The target is glutaredoxin.

Target sequence: MKQALVYSNGSQECERAKMVLEACGQEVREFLLGADFSDRQFRAEFGSEAEYPQVAIGLNHRGTLKETLKFMSDTGMFV

Starting nanobody, numbered sequentially along the chain: DVQLQASGGGSVQAGGSLRLSCVASQNISDMFVLGWYRQVPGSQRERVALIVDDIALYAGSVEGRFTISRDNAKNSIYLQMNNLKPEDSAVYYCRARDGRSYWGQGTQVTVSS

The predicted pose of the binder on its target:
């Protein structure tokens, strides 16, 4: 079992991401904008054009929800 | 509440194919995650396939053999199962999620060697 970290701004898309990742068998931990990090920190880490949410699985950043699902599909990491 | 009706199960020999269907009582375009699960007696229900928009995910044991799809016009979710193996024998359940979770009643798949 791997832990998924979701960098969230509280939007509906971020809530959907948590639900989807849980459905994929991930234990989800949410980092919330304003509470756990700032937008400046987000942009420094993920780039000026990065969109919410950003997902990491284990110790590896995977990107947006769509990018993460594509990665899981391509590598067969779905459990 | 959304009601899901699963069908298409049956008995086949190994190497055969089946197509499972799941019809929803309400518009499935409003659901965020659609999927198929399976359970053998004495085991936990396991994830088989999920679909989110146009992205399908498969358990490693079925990848390349099973295909999940959706037809929003028919309010239906499908699982095409090819090259079936005895270990695929189980009750298959469809699931739809919109924040709440809805389950079909199950359809039995039996694959003989």
């Amino acid at each position: 079992m791997k832990q998924a970290l979701v960098y969230s701004n509280g939007s509906q898309e971020c809530e959907r991401a948590k639900m989807v990742l849980e459905a994929c068998g991930q234990e989800v931990r949410e980092f919330l904008l304003g509470a756990d990090f700032s937008d400046r920190q987000f942009r420094a880490e993920f780039g000026s054009e990065a969109e919410y949410p950003q997902v990491a699985i284990g110790l590896n950043h995977r990107g947006t929800l769509k990018e993460t699902l594509k990665f899981m599909s391509d590598t067969g990491m779905f459990v | 509440d959304v009601q899901l009706q699963a069908s298409g199960g049956g008995s086949v020999q190994a190497g055969g194919s089946l197509r499972l269907s799941c019809v929803a009582s309400q518009n499935i375009s409003d659901m965020f995650v659609l999927g198929w699960y399976r359970q053998v007696p004495g085991s936990q229900r396991e994830r088989v396939a999920l679909i989110v928009d146009d992205i399908a995910l498969y358990a490693g044991s079925v990848e390349g053999r099973f295909t999940i799809s959706r037809d929003n016009a028919k309010n239906s979710i499908y699982l095409q199962m090819n090259n079936l193996k005895p270990e695929d024998s189980a009750v298959y359940y469809c699931r739809a999620r919109d924040g709440r979770s809805y389950w079909g009643q199950g359809t039995q798949v039996t694959v003989s060697s």

Nothing here was measured: all structures and outcomes are computed predictions.

## Trial 1: CDR1

Leu34→Ile changes a binder residue with no steady target contact. The variant is expected to be a weaker binder, so the starting design remains the reference, the best so far. No reliable complex emerges. Contacts do not explain this, though isoleucine's branching near the backbone may disturb the loop's support.

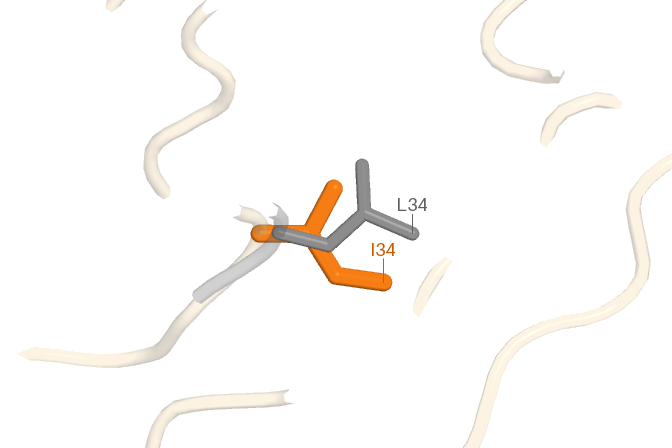
Leu34→Ile, old side chain gray and new orange, with no target residue (blue in other close-ups) near enough to draw. These views use one predicted model apiece and draw its polar contacts as dashes; a bond that most other predictions lack is treated as absent in the text.

## Trial 2: CDR1 and CDR2

Leu34→Ile + Ala59→Tyr adds a change at an alanine that grazes target Phe78. The pair is inferior by the score and is dropped. Its placement is uncertain, and the tyrosine evidently does not rescue Ile34.

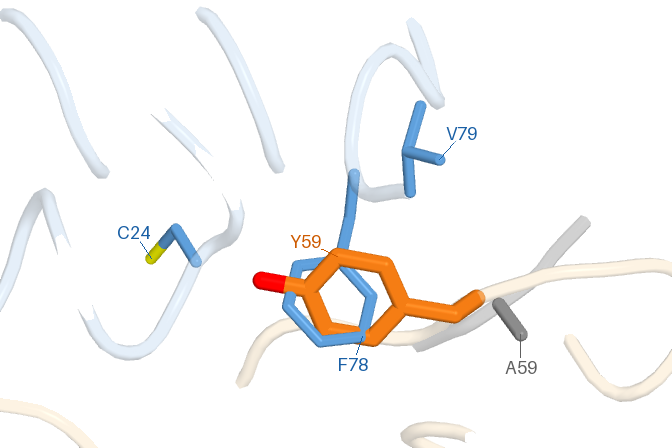
Ala59→Tyr overlaid on the reference pose, with target Cys24, Phe78 and Val79.

## Trial 3: CDR2 and CDR3

In Leu57→Ile + Gly99→Tyr, the leucine packs against target Met72, Ser73 and Phe78, while the glycine brushes target Met19. Predicted affinity is about the same, and the reference stays. Ile57 now meets target Leu69 and Phe78, Tyr99 rests on Met19, and binder Asp53 gains a salt bridge to target Arg16. Gains and losses may cancel.

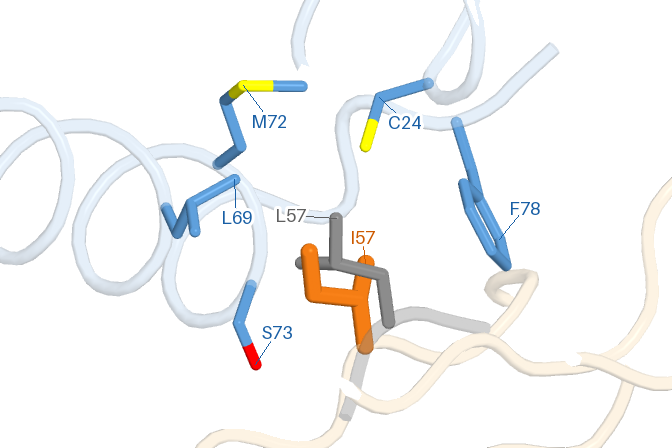
Leu57→Ile with target Cys24, Leu69, Met72, Ser73 and Phe78.

## Trial 4: Four positions

Next comes Phe32→Leu + Leu50→Lys + Ala56→His + Tyr58→Ala. On the target, Phe32 contacts Arg16 and Met19, Leu50 contacts Ala23, Cys24 and Phe78, the Ala56 backbone hydrogen-bonds to Ser73, and Tyr58 skims Phe78. The set is expected to reduce affinity and is discarded. The model finds no dependable pose. A charged lysine in a hydrophobic patch is a plausible cause, but is not isolated.

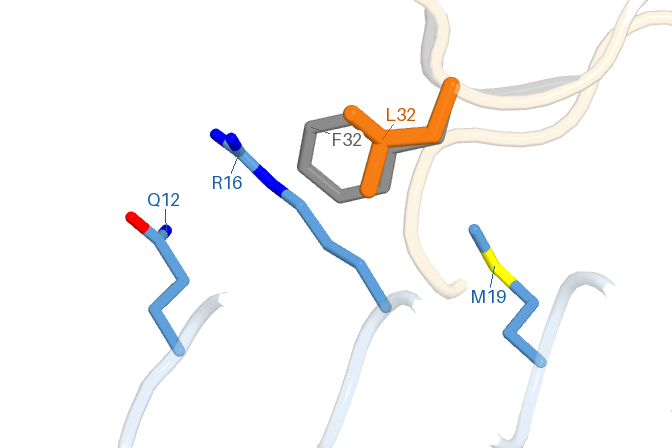
Phe32→Leu overlaid on the reference pose, with target Gln12, Arg16 and Met19.

## Trial 5: CDR2

Asp54→Leu + Tyr58→Leu replaces residues in faint contact with target Lys66 and Phe78, respectively. A weaker binder is expected, and neither is kept. The docking becomes uncertain, perhaps partly because an acid near the target's lysine is lost.

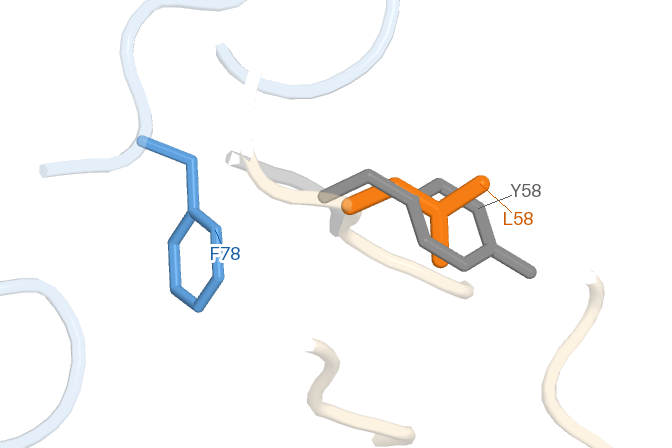
Tyr58→Leu with target Phe78.

## Trial 6: Three loops

Val33→Leu + Asp54→Met + Tyr58→Trp + Asp98→Asn alters a valine resting on target Val20 and residues that graze target Lys66, Phe78 and Met19, respectively. By the score it is inferior, leaving the reference in place. With no trustworthy pose, added bulk and lost negative charge are both possible causes.

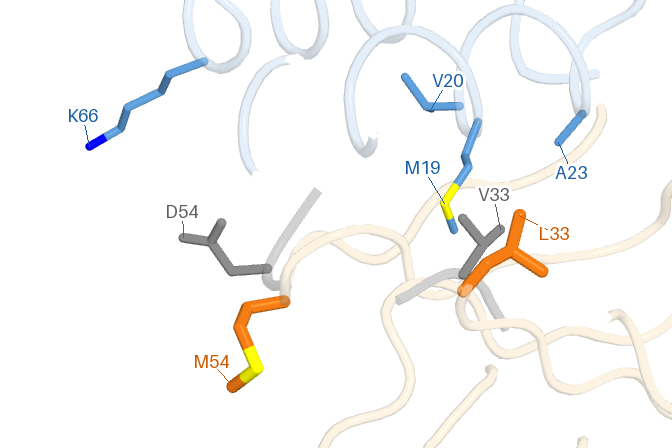
Val33→Leu + Asp54→Met with target Met19, Val20, Ala23 and Lys66.

## Trial 7: CDR2

Leu50→Val + Tyr58→His shortens the leucine lying against target Ala23, Cys24 and Phe78 and replaces the tyrosine at Phe78's edge. The pair is expected to reduce affinity and is set aside. The binder has no settled position, possibly because two smaller side chains leave Phe78 poorly covered.

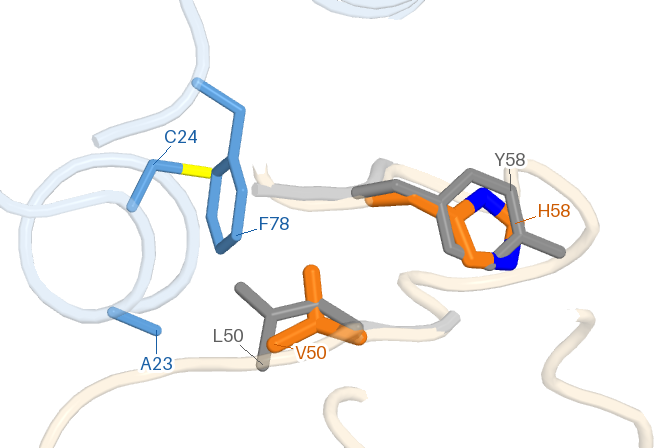
Leu50→Val + Tyr58→His overlaid on the reference pose, with target Ala23, Cys24 and Phe78.

## Trial 8: CDR2 and CDR3

This trial combines Leu50→Val + Val52→Ala + Leu57→Phe + Gly99→Arg. On the target, Leu50 covers Ala23, Cys24 and Phe78, Val52 covers Val20 and Leu69, Leu57 covers Met72, Ser73 and Phe78, and Gly99 brushes Met19. The variant is expected to be a stronger binder and becomes the reference.

Phe57 keeps the leucine's partners and adds target Cys24, which Val50 gives up. Ala52 retains only target Val20, and Arg99 still just brushes Met19. Binder Arg97 gains a salt bridge to target Glu22, while contact with Met19 passes from binder Phe32 to Val33. The smaller residues may make room for the ring, though no substitution can be credited alone.

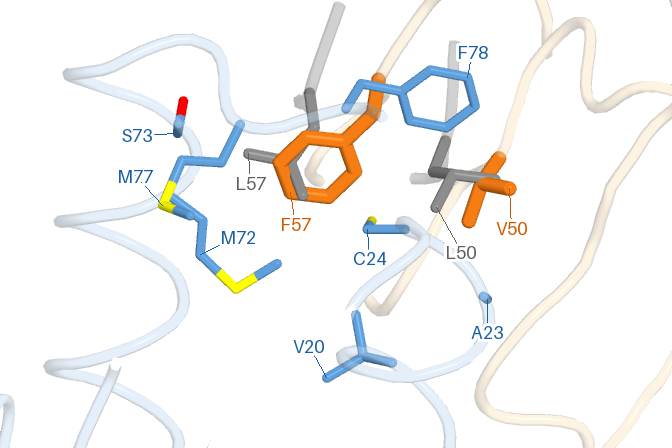
Leu57→Phe + Leu50→Val with target Val20, Ala23, Cys24, Met72, Ser73, Met77 and Phe78.

## Trial 9: CDR1 and CDR2

Asp30→Leu + Tyr58→His changes residues that lightly touch target Arg16 and Phe78, respectively. Affinity is expected to be essentially unchanged, so the reference stands. Both contacts remain marginal, suggesting these side chains contribute little here.

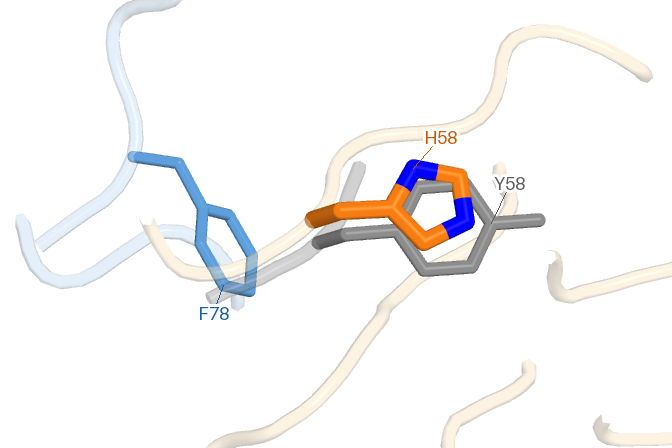
Tyr58→His with target Phe78.

## Trial 10: CDR2

Ala52→Pro replaces the alanine against target Val20. Proline is inferior by the score, and alanine stays. No convincing complex forms. Proline restricts the backbone and lacks an amide hydrogen, which may distort CDR2.

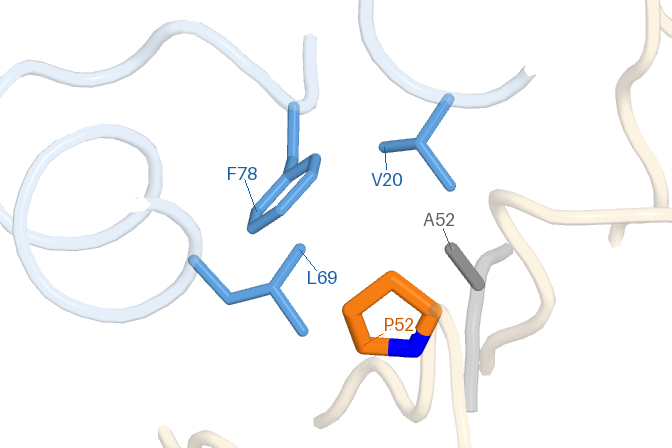
Ala52→Pro with target Val20, Leu69 and Phe78.

## Trial 11: CDR2

Val50→Tyr + Ile55→Tyr puts rings in place of a valine touching target Ala23 and Phe78 and an isoleucine touching target Leu69. A much weaker binder is expected, and the pair is rejected. The pose is no longer reliable, so at least one ring may not fit.

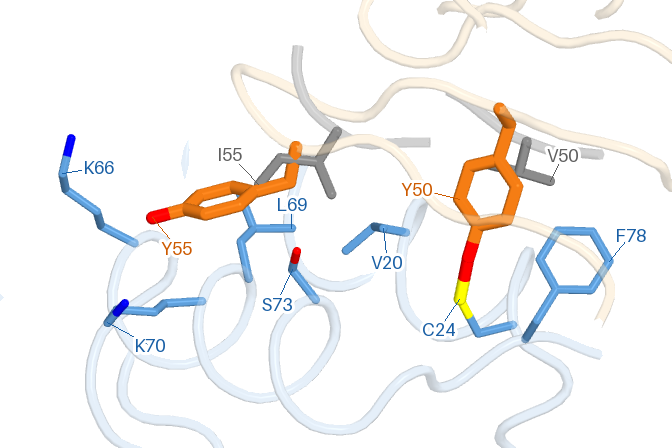
Val50→Tyr + Ile55→Tyr with target Val20, Cys24, Lys66, Leu69, Lys70, Ser73 and Phe78.

## Trial 12: CDR2

Ile55→Tyr now comes alone, at the residue contacting target Leu69. It is expected to enhance affinity and joins the reference. Tyr55 spans target Leu69, Lys70 and Ser73, and binder Phe57 also reaches Leu69. A broad ring with a polar tip plausibly suits this partly polar helix surface. This points to Tyr50 as the liability in trial 11.

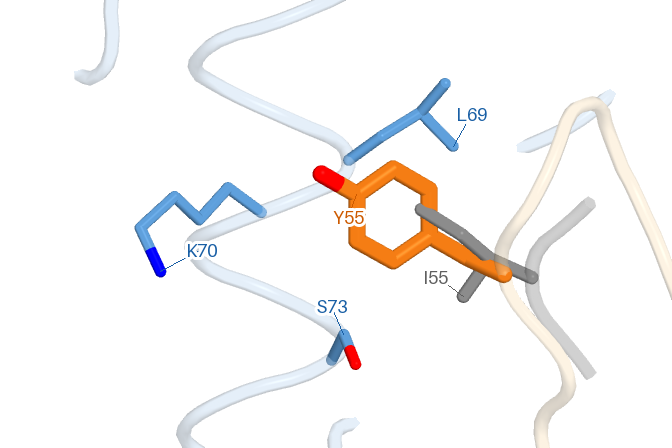
Ile55→Tyr with target Leu69, Lys70 and Ser73.

## Trial 13: CDR1 and CDR3

In Phe32→Leu + Arg99→Gly, the phenylalanine now packs against target Arg16, Val20 and Leu65, and the arginine skims target Met19. The result is superior by the score, and both are carried forward.

Leu32 contacts target Arg16, Met19 and Val20, while Gly99 stays peripheral. Binder Val33 gains target Ala23, Ala52 gains Leu69, and framework Arg47 shifts from Phe78 to Val79. Binder Val50 loses Ala23 and Phe78. Leucine may let the binder settle differently against the helix, but removing the arginine could also matter.

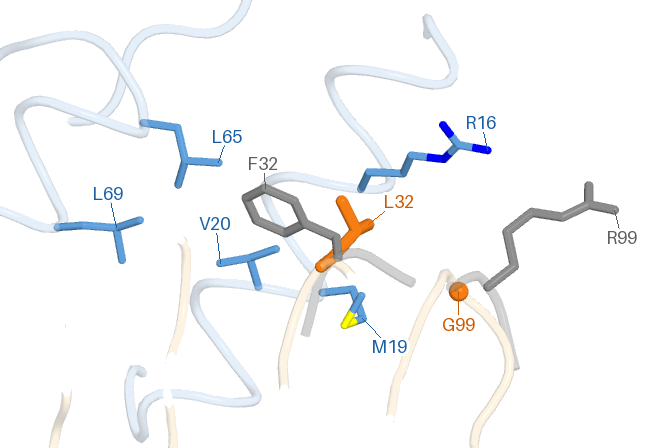
Phe32→Leu + Arg99→Gly with target Arg16, Met19, Val20, Leu65 and Leu69.

## Trial 14: Four positions

Leu32→Ile + Val50→Ile + Tyr55→Phe + Tyr58→Phe makes conservative swaps. On the target, Leu32 meets Arg16, Met19 and Val20, Val50 meets Cys24, Tyr55 meets Leu69, Lys70 and Ser73, and Tyr58 forms a backbone-to-backbone hydrogen bond with Val79. The set is expected to reduce affinity sharply and is not kept.

Ile32 trades target Arg16 for Ala23, Ile50 moves to Phe78, and Phe55 contacts only Lys66. The backbone bond disappears, and binder Phe57 loses target Met72. Small changes in shape and hydroxyl groups appear, together, to shift the whole interface.

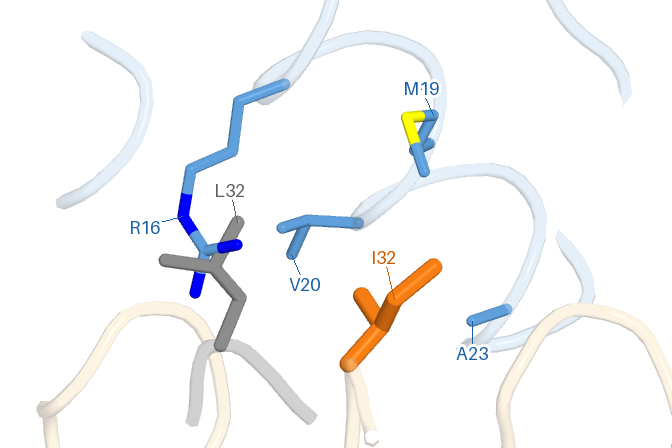
Leu32→Ile with target Arg16, Met19, Val20 and Ala23.

## Trial 15: Three loops

Leu32→Arg + Tyr55→Val + Arg97→Lys + Gly99→Pro alters the leucine on target Arg16, Met19 and Val20, the tyrosine on Leu69, Lys70 and Ser73, the arginine on Met19 and Ala23, and the glycine near Met19. This variant is far inferior by the score, and the reference holds. No credible pose remains. Repulsion between Arg32 and target Arg16, or loss of the tyrosine ring, could contribute.

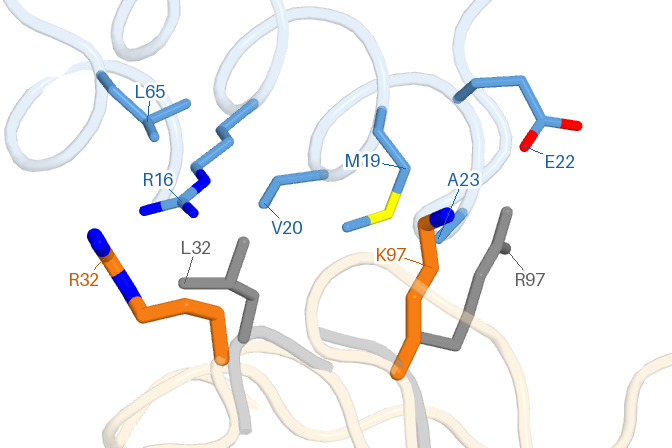
Leu32→Arg + Arg97→Lys overlaid on the reference pose, with target Arg16, Met19, Val20, Glu22, Ala23 and Leu65.

## Trial 16: CDR2 and CDR3

Phe57→Trp + Asp98→Glu enlarges the ring nestled among target Cys24, Leu69, Met72, Ser73 and Val79 and lengthens an acid with no steady contact. It is expected to be a far weaker binder and is dropped. Its pose is unresolved. Tryptophan may overfill the site, although the glutamate cannot be cleared.

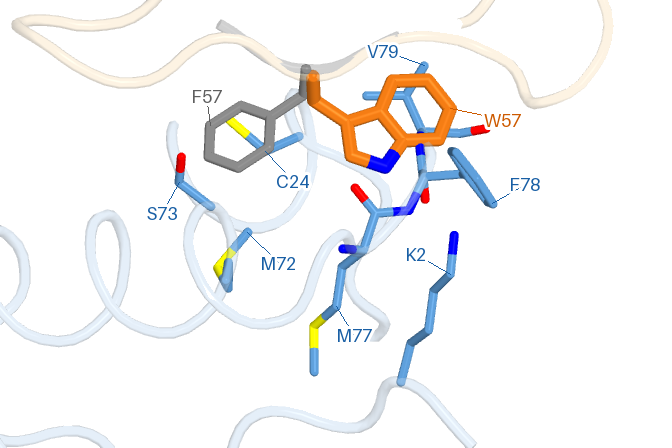
Phe57→Trp overlaid on the reference pose, with target Lys2, Cys24, Met72, Ser73, Met77, Phe78 and Val79.

## Trial 17: CDR2

Asp53→Ile replaces an aspartate lying against target Lys66. It is expected to reduce affinity greatly, so aspartate stays. The model cannot place this variant confidently. The acid may complement the nearby positive charge or help shape the CDR2 turn.

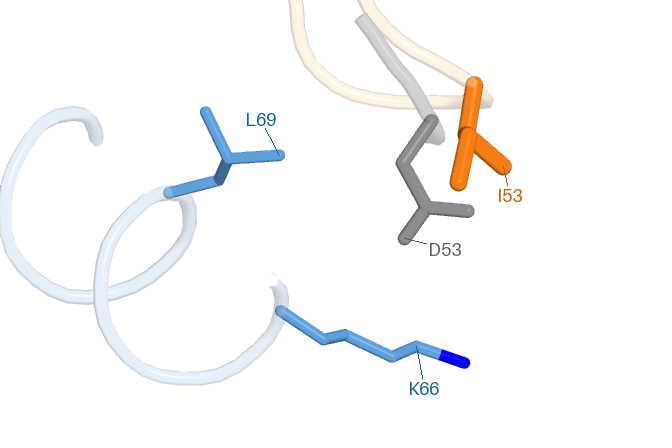
Asp53→Ile overlaid on the reference pose, with target Lys66 and Leu69.

## What the target wants

The best design comes from trial 13 and carries Phe32→Leu + Leu50→Val + Val52→Ala + Ile55→Tyr + Leu57→Phe. It has a confidently modelled interface and is expected to be a much stronger binder than the start.

Final sequence: DVQLQASGGGSVQAGGSLRLSCVASQNISDMLVLGWYRQVPGSQRERVAVIADDYAFYAGSVEGRFTISRDNAKNSIYLQMNNLKPEDSAVYYCRARDGRSYWGQGTQVTVSS

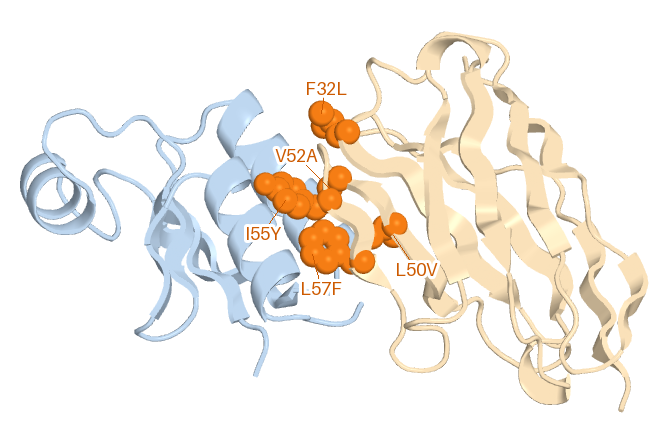
The final complex, target pale blue and binder pale orange, with side chains that differ from the start as orange spheres.

The predictions favor closely fitted hydrophobic packing on two target helices. Binder Leu32, Val33 and Arg97 cover the helix running from target Arg16 to Ala23. In CDR2, small Val50 and Ala52 accompany Phe57, which sits among target Cys24, Leu69, Met72, Ser73 and Val79. The best-isolated preferences are tyrosine at binder position 55, across target Leu69, Lys70 and Ser73, and aspartate at 53, beside target Lys66. Binder Arg47 and the Tyr58 backbone engage target Val79, and framework Glu63 contacts target Phe78.

The predictions disfavor isoleucine at binder positions 34 and 53, proline at 52, and tyrosine at 50. Less certainly, because they come only in combinations, they also argue against positive charge at 32 or 50 and tryptophan at 57.